User: The target is the Arm DNA-binding domain-containing protein from Flagellimonas sp.

Target sequence: MRIRSTFSISFWISTARRNEGTAKIYARITVDSQRANMSLKYTIPIEIWDRKGAKVLGRTKEAQEINTYLMEVETELFQCYRELRSRRSHITPQMVKAHYFGEDINEFTLKNLFEYHNTHNAYSLYKTTQG

Starting minibinder: MKIKALVTVESKDGLEGIEVSDPEKAEKEVKEFMKENGVDVNSKDYKRLIRFIFSAYAAQNRLKSKKRIFLNGVFKLNNKKFFVEIDKEQ

Here is the predicted structure of the unmutated complex.
């Protein structure tokens, strides 16, 4: 028995080169086929991250504290989803993220960005560099 | 206020991604990330992705709303789905 609407949370790390050796943890919120990411409060050494398990490796106090925090974030995001589900028939991951932070959403959409792009010829605003 | 671009992909080892908030460094960092994922950075599909990111940077002064802003796109490159998310940093 499978629910046709889906909601899931995945944890992952940023690989931005600015902080080589360490990475920020993110939560990815998935509602059906849509995704949104939110930054979390921990930056960790890359070598202690278990990509397949989506958690911190090891049994140190710090590792256990981080993994407990990740479970708490997941639980709270699920509660946000359930609260939105009780009031609305269509939920986006951006709505869940905004609800988690107690914030409103600005509906500047992809369509509006494309309309701006076509009007202002975004090619003239973009420059390719060879590095 | 600044915007940030987050480019993510699902791989065999889980989710991977790169966050870029500095347009001067964005092209280099995104290009390197895409090459690591086997993407031809001279392809039209790559150029569409990078143009999406830079169009958002070019428009950021007009995105001075007090509300949180979410823009996203899905790009298929090298048989992988790349998700590009644009959000207000602060």
């Amino acid at each position: 028995m499978r629910i046709r609407s889906t909601f899931s949370i995945s944890f992952w790390i940023s690989t931005a080169r600015r902080n080589e050796g360490t990475a920020k943890i993110y939560a990815r919120i998935t509602v059906d086929s849509q995704r949104a990411n939110m930054s979390l409060k921990y930056t960790i050494p890359i070598e202690i991250w278990d990509r397949k398990g989506a958690k911190v490796l090891g049994r140190t106090k710090e590792a256990q504290e981080i993994n407990t925090y990740l479970m708490e974030v997941e639980t709270e995001l699920f509660q946000c989803y359930r609260e939105l589900r009780s009031r609305r028939s269509h939920i986006t991951p951006q709505m869940v993220k905004a609800h988690y932070f107690g914030e409103d959403i600005n509906e500047f959409t992809l369509k509006n960005l494309f309309e701006y792009h076509n009007t202002h010829n975004a090619y003239s605003l973009y420059k390719t560099t060879q590095g | 206020m600044k915007i940030k671009a987050l480019v993510t992909v699902e791989s065999k080892d889980g989710l991977e991604g790169i966050e870029v908030s500095d347009p001067e460094k964005a092209e280099k960092e995104v290009k390197e990330f895409m090459k690591e994922n086997g993407v031809d950075v001279n392809s039209k599909d790559y150029k569409r992705l990078i143009r999406f990111i830079f169009s958002a940077y070019a428009a950021q002064n007009r995105l001075k709303s007090k509300k949180r802003i979410f823009l996203n796109g899905v790009f298929k490159l090298n048989n992988k789905k790349f998700f590009v998310e644009i959000d207000k940093e602060q």

Advisor: Every structure and every effect on binding described here comes from computation, not experiment.

User: What does Phe52→Gly + Ala58→Leu do in the binder's second helix?

Advisor: This mutant ranks far worse, and no reliable pose emerges. Neither original residue holds a steady target contact, so the cause may be internal: glycine can destabilize a helix, and leucine may crowd it.

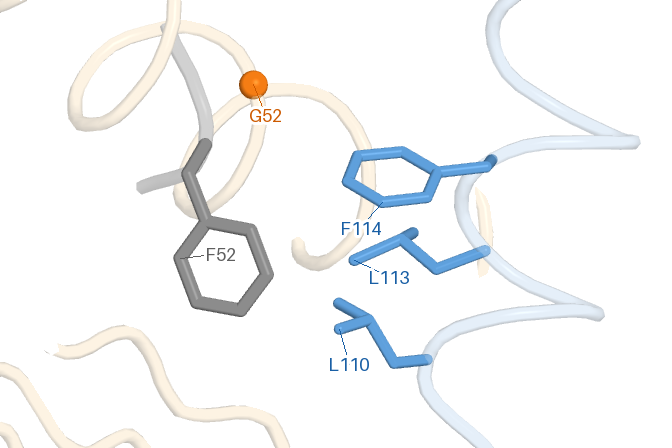
Phe52→Gly on the parent's pose near target Leu110, Leu113 and Phe114, with the old side chain gray, the new orange and target residues blue. Dashes in these pictures mark polar contacts in a single prediction; the text follows the consensus of the predictions, so the two can differ.

User: What about Lys12→Glu + Leu15→Ile, in a loop and the second strand?

Advisor: Predicted binding is greatly improved, and this becomes the parent sequence. Residue 12 still only grazes target Lys52, and residue 15 still rests against target Trp12 and Arg28. The binder shifts: its Glu10 pairs with target Arg35, Ile18 meets target Ala16, and Glu36 trades target Arg17 for Arg18. Isoleucine's preference for strands may help, as may removing a positive charge near a lysine.

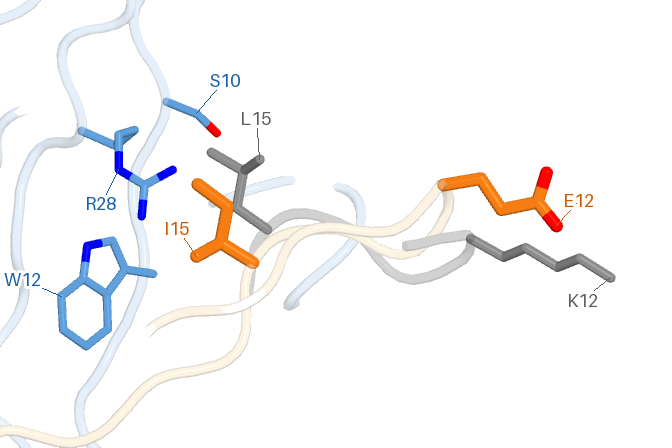
Lys12→Glu + Leu15→Ile with target Ser10, Trp12 and Arg28.

User: And Val74→Thr + Phe83→Tyr, in the third and fourth strands?

Advisor: The mutant ranks better and takes over as the parent sequence. Tyr83 keeps phenylalanine's packing against target Arg35 and adds a hydrogen bond to its backbone, while residue 74 remains peripheral. That bond may help offset three salt bridges lost as the pose shifts, though neither edit is tested alone.

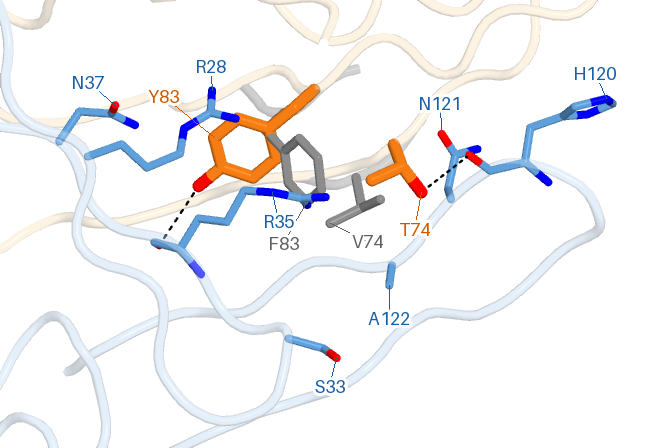
Val74→Thr + Phe83→Tyr near target Arg35, Asn37 and Ala122.

User: How does Asp13→Leu + Asn72→Tyr fare, in a loop and the third strand?

Advisor: It is predicted to bind more weakly, so the parent sequence stays. Leu13 keeps the backbone hydrogen bond with target Lys52 but loses the one to target Arg51. Tyr72, like the asparagine, only brushes the target, so its larger surface seems to buy little.

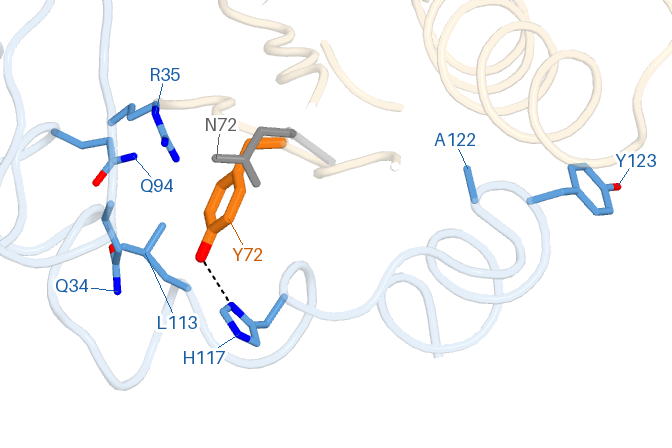
Asn72→Tyr near target Gln34, Gln94 and Leu113.

User: What happens with Ile15→Leu + Glu85→Asp, in the second and fourth strands?

Advisor: The calculation strongly disfavors it. Leu15 retains the same partners. Glu85 hydrogen-bonds to both side chain and backbone of target Asn37, whereas the shorter aspartate pairs with target Arg35 instead. Binder Tyr83 also loses its bond to that arginine's backbone, so the new salt bridge may be a poor trade.

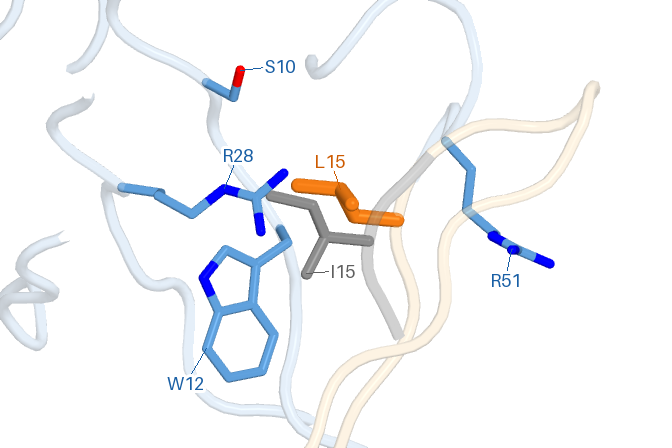
Ile15→Leu with target Ser10, Trp12 and Arg28.

User: And Gly17→Glu + Leu71→Ala, in the second and third strands?

Advisor: Predicted binding is sharply reduced. Gly17 forms backbone hydrogen bonds with target Thr15; glutamate instead contacts target Trp12, Ser14 and Tyr26, in a different pose. Ala71 gives up leucine's contact with target Leu125. A side chain at 17 may obstruct the close backbone approach that glycine allows.

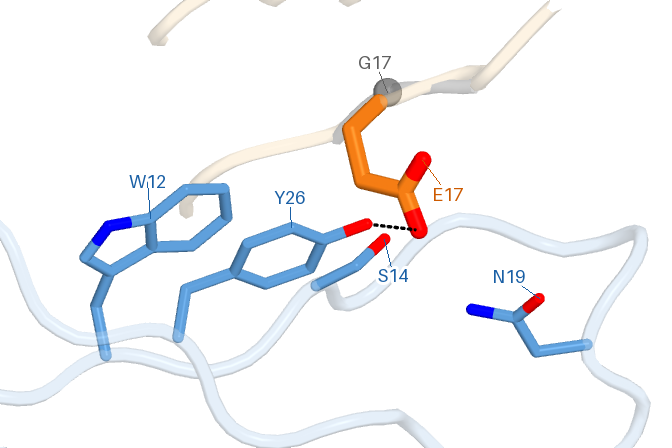
Gly17→Glu near target Trp12, Ser14 and Tyr26, with the old binder laid onto the new pose.

User: What about Asp13→Glu + Asn37→Gln, in a loop and the first helix?

Advisor: Predicted binding is essentially unchanged, and the parent sequence is kept. Glu13 preserves both hydrogen bonds to target Arg51 and Lys52; these use the binder's backbone, which may explain why a longer acid is tolerated. Binder residue 37 has no steady target contact either way.

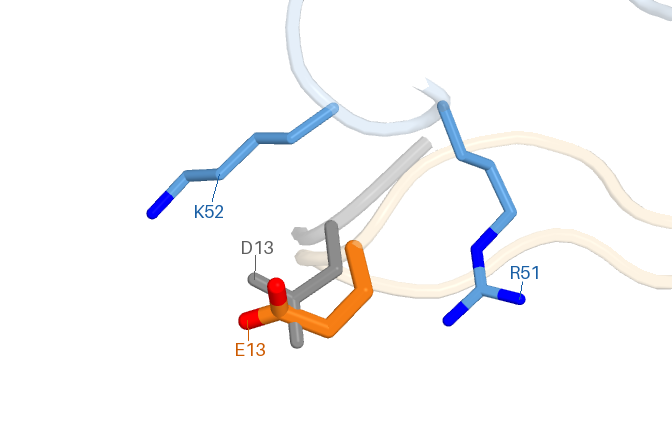
Asp13→Glu beside target Arg51 and Lys52.

User: How does Ile15→Leu + Ile18→Leu do, both in the second strand?

Advisor: It ranks much worse. Leu15 still lies against target Trp12 and Arg28, but Leu18 keeps only Ala16 of isoleucine's two target partners, losing Thr15. Binder Thr8 also loses its hydrogen bond to target Arg28. Branching next to the backbone may help hold this strand in shape.

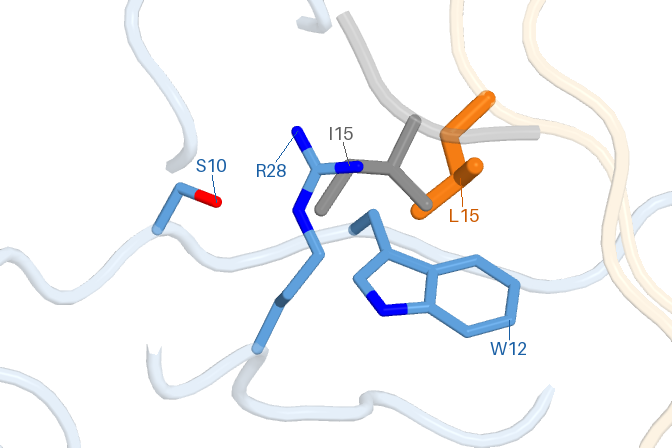
Ile15→Leu with target Ser10, Trp12 and Arg28.

User: And Ile18→Leu + Arg51→Tyr, in the second strand and second helix?

Advisor: This mutant is disfavored. Isoleucine's packing on target Thr15 and Ala16 fades to glancing contact with leucine. Binder residue 51 has no steady target partner before or after, so the looser fit at 18 is the more visible explanation.

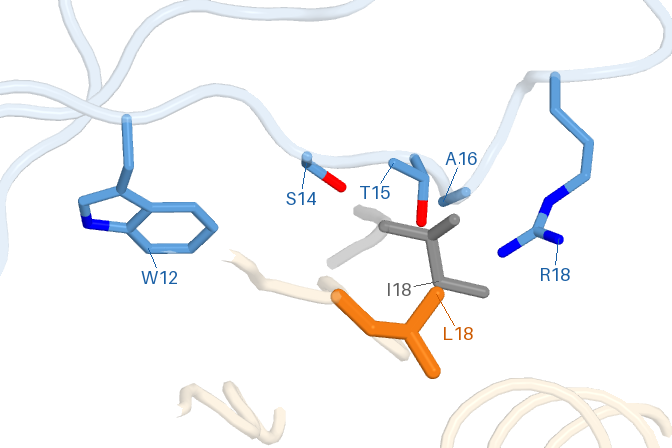
Ile18→Leu near target Ser14, Thr15 and Ala16.

User: What does Ser55→Asn + Glu85→Asp do, in the second helix and fourth strand?

Advisor: It is predicted to bind far more weakly. Neither residue at 55 engages the target. Asp85 keeps a hydrogen bond to target Asn37 but misses its backbone, and again pairs with target Arg35 while binder Tyr83 loses its backbone bond there. The repetition suggests that glutamate's reach matters.

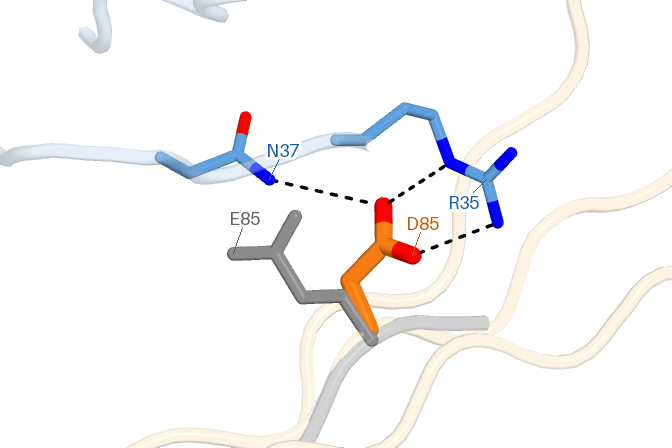
Glu85→Asp near target Arg35 and Asn37, with the old binder laid onto the new pose.

User: What about Lys67→Met + Phe70→Arg, in the loop before the third strand?

Advisor: Its ranking is far worse. Met67 loses lysine's contact with target Gln130. Arg70 retains target Gln94 but not Ala36, and brings a positive charge near target Lys111, where repulsion is plausible. Binder Arg68 also leaves target Phe108.

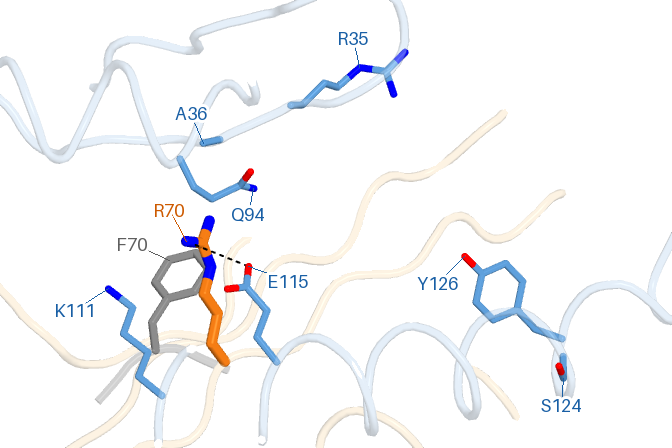
Phe70→Arg near target Ala36, Gln94 and Lys111.

User: And Ile18→Val + Glu85→Lys, in the second and fourth strands?

Advisor: The calculation heavily disfavors this pair and finds no dependable pose. Valine may be too small to match isoleucine against target Thr15 and Ala16. Lysine cannot accept hydrogen bonds from target Asn37 as glutamate can, and could be repelled by target Arg35 and Lys97.

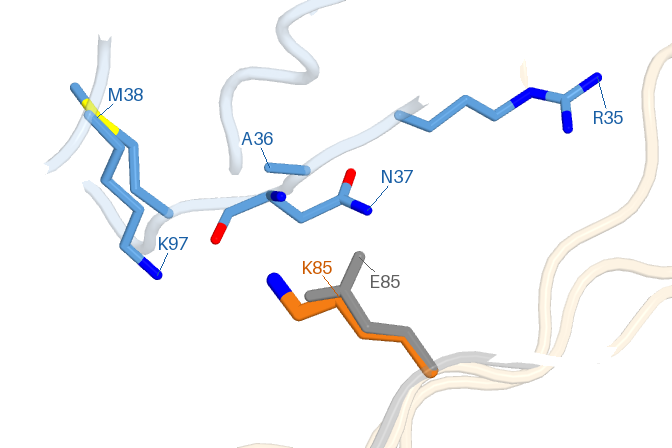
Glu85→Lys on the parent's pose near target Arg35, Asn37 and Lys97.

User: How does Glu16→Asp + Phe52→Tyr fare, in the second strand and second helix?

Advisor: Predicted binding is reduced. Asp16 abandons glutamate's salt bridge with target Arg51 and bonds to target Thr15, while binder Gly17 loses its own bonds to that threonine. Tyr52 lacks the contact that Phe52 makes with target Tyr123 in the parent sequence. Either loss could contribute.

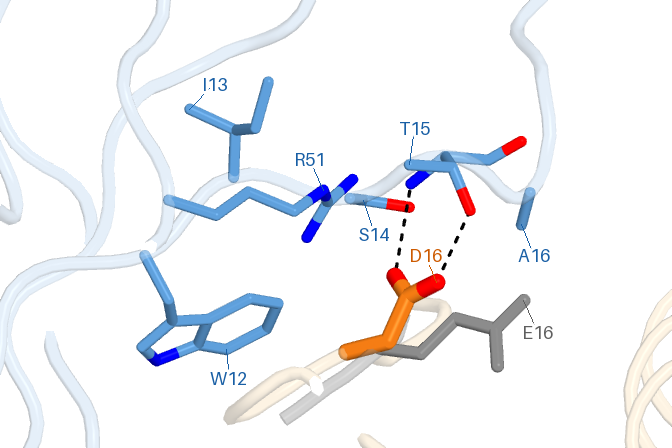
Glu16→Asp near target Thr15 and Arg51.

User: What about Glu36→Asp + Glu85→Asn, in the first helix and fourth strand?

Advisor: This one ranks worse. Asp36 maintains the salt bridge with target Arg18, but the shorter, neutral Asn85 hardly reaches target Asn37. Losing glutamate's hydrogen bonds there is the likelier cause.

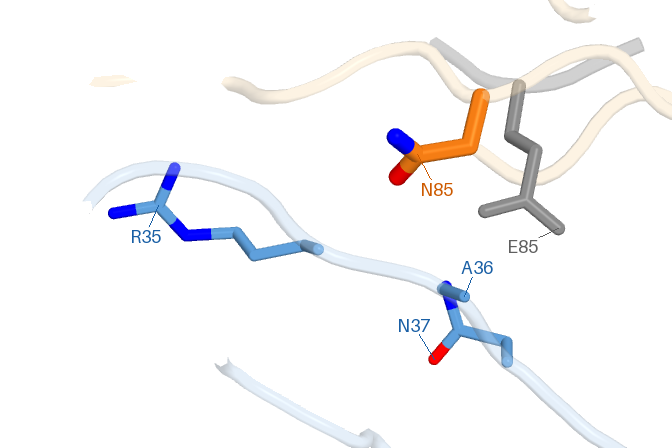
Glu85→Asn near target Arg35, Ala36 and Asn37.

User: And Arg48→Glu + Arg68→Leu, in the second helix and a loop?

Advisor: Much weaker binding is predicted. Arg48 only skims target His120 and Asn121, whereas Arg68 lies against target Phe108 and Thr128. Neither replacement keeps a steady contact. The packing of Arg68 may be worth more than relief from its like-charged neighbor, target Lys97.

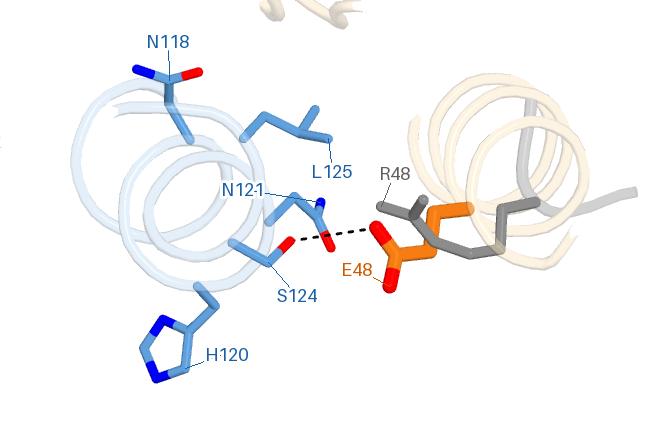
Arg48→Glu near target His120 and Asn121.

User: What happens with Gly17→Lys + Glu32→Trp, in the second strand and first helix?

Advisor: The mutant ranks far worse and has no trustworthy pose. Glu32 makes only marginal contact with target Arg18, while Gly17 anchors the backbone to target Thr15. As with glutamate at 17, added bulk may be the problem, although the tryptophan could also matter.

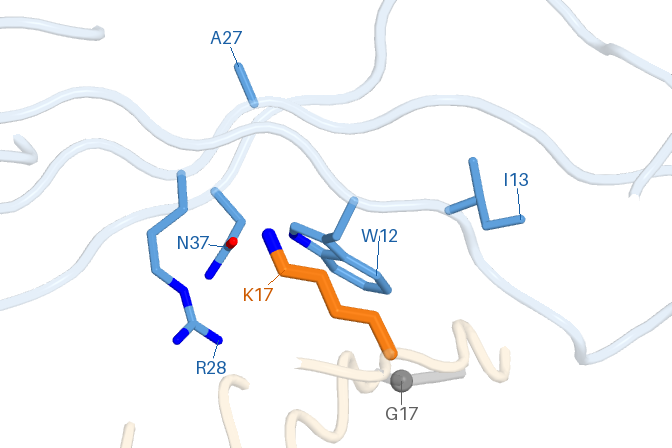
Gly17→Lys on the parent's pose near target Trp12, Ile13 and Arg28.

User: And Ile18→Leu + Glu19→Lys, both in the second strand?

Advisor: Predicted binding is greatly reduced, and the pose is uncertain. In the parent sequence, Ile18 rests on target Thr15 and Ala16, and Glu19 hydrogen-bonds to target Tyr26 and, through its backbone, Ser14. Lysine may disrupt the tyrosine bond and repel nearby target Lys24, compounding leucine's poorer fit.

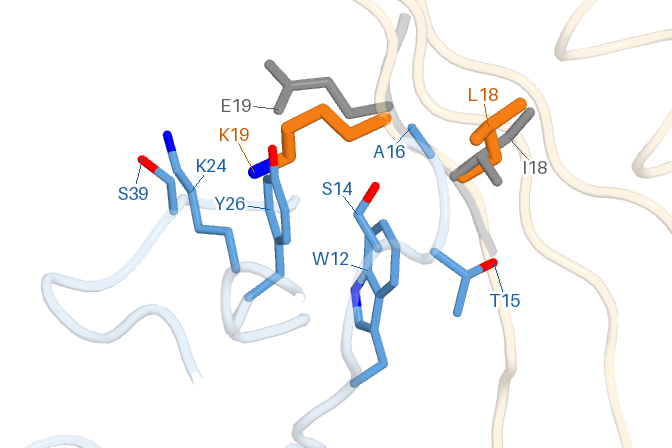
Ile18→Leu + Glu19→Lys on the parent's pose near target Thr15, Ala16, Lys24 and Tyr26.

User: Which design is best overall?

Advisor: The one carrying Lys12→Glu + Leu15→Ile + Val74→Thr + Phe83→Tyr, which ranks far better than the start and has a confidently predicted interface.

Final sequence: MKIKALVTVESEDGIEGIEVSDPEKAEKEVKEFMKENGVDVNSKDYKRLIRFIFSAYAAQNRLKSKKRIFLNGTFKLNNKKFYVEIDKEQ

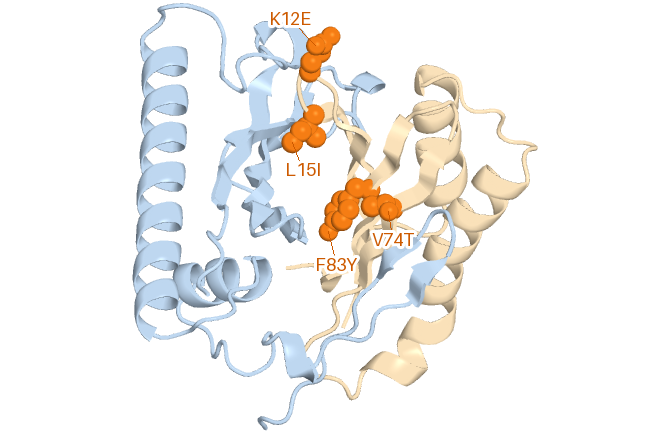
The final complex, with the target pale blue, the binder pale orange and side chains that differ from the start as orange spheres.

User: What does this target want from a binder?

Advisor: Because the edits come in pairs, single-position preferences are inferences. Along the binder's second strand, the predictions favor isoleucine at 15 against target Trp12 and Arg28, glycine at 17 and isoleucine at 18 beside target Thr15, and glutamates at 16 and 19 for target Arg51 and Tyr26. In the fourth strand, they favor tyrosine at 83 for target Arg35 and glutamate at 85 for target Asn37. Binder Phe52, Lys67, Arg68, Phe70 and Leu71 supply further packing, and either acid appears acceptable at 13.

The predictions argue against a side chain at 17, leucine at 15 or 18, shorter or positive residues at 85, and added positive charge at 19 or 70. New salt bridges alone do not ensure a better ranking; favored designs preserve close packing and backbone hydrogen bonds.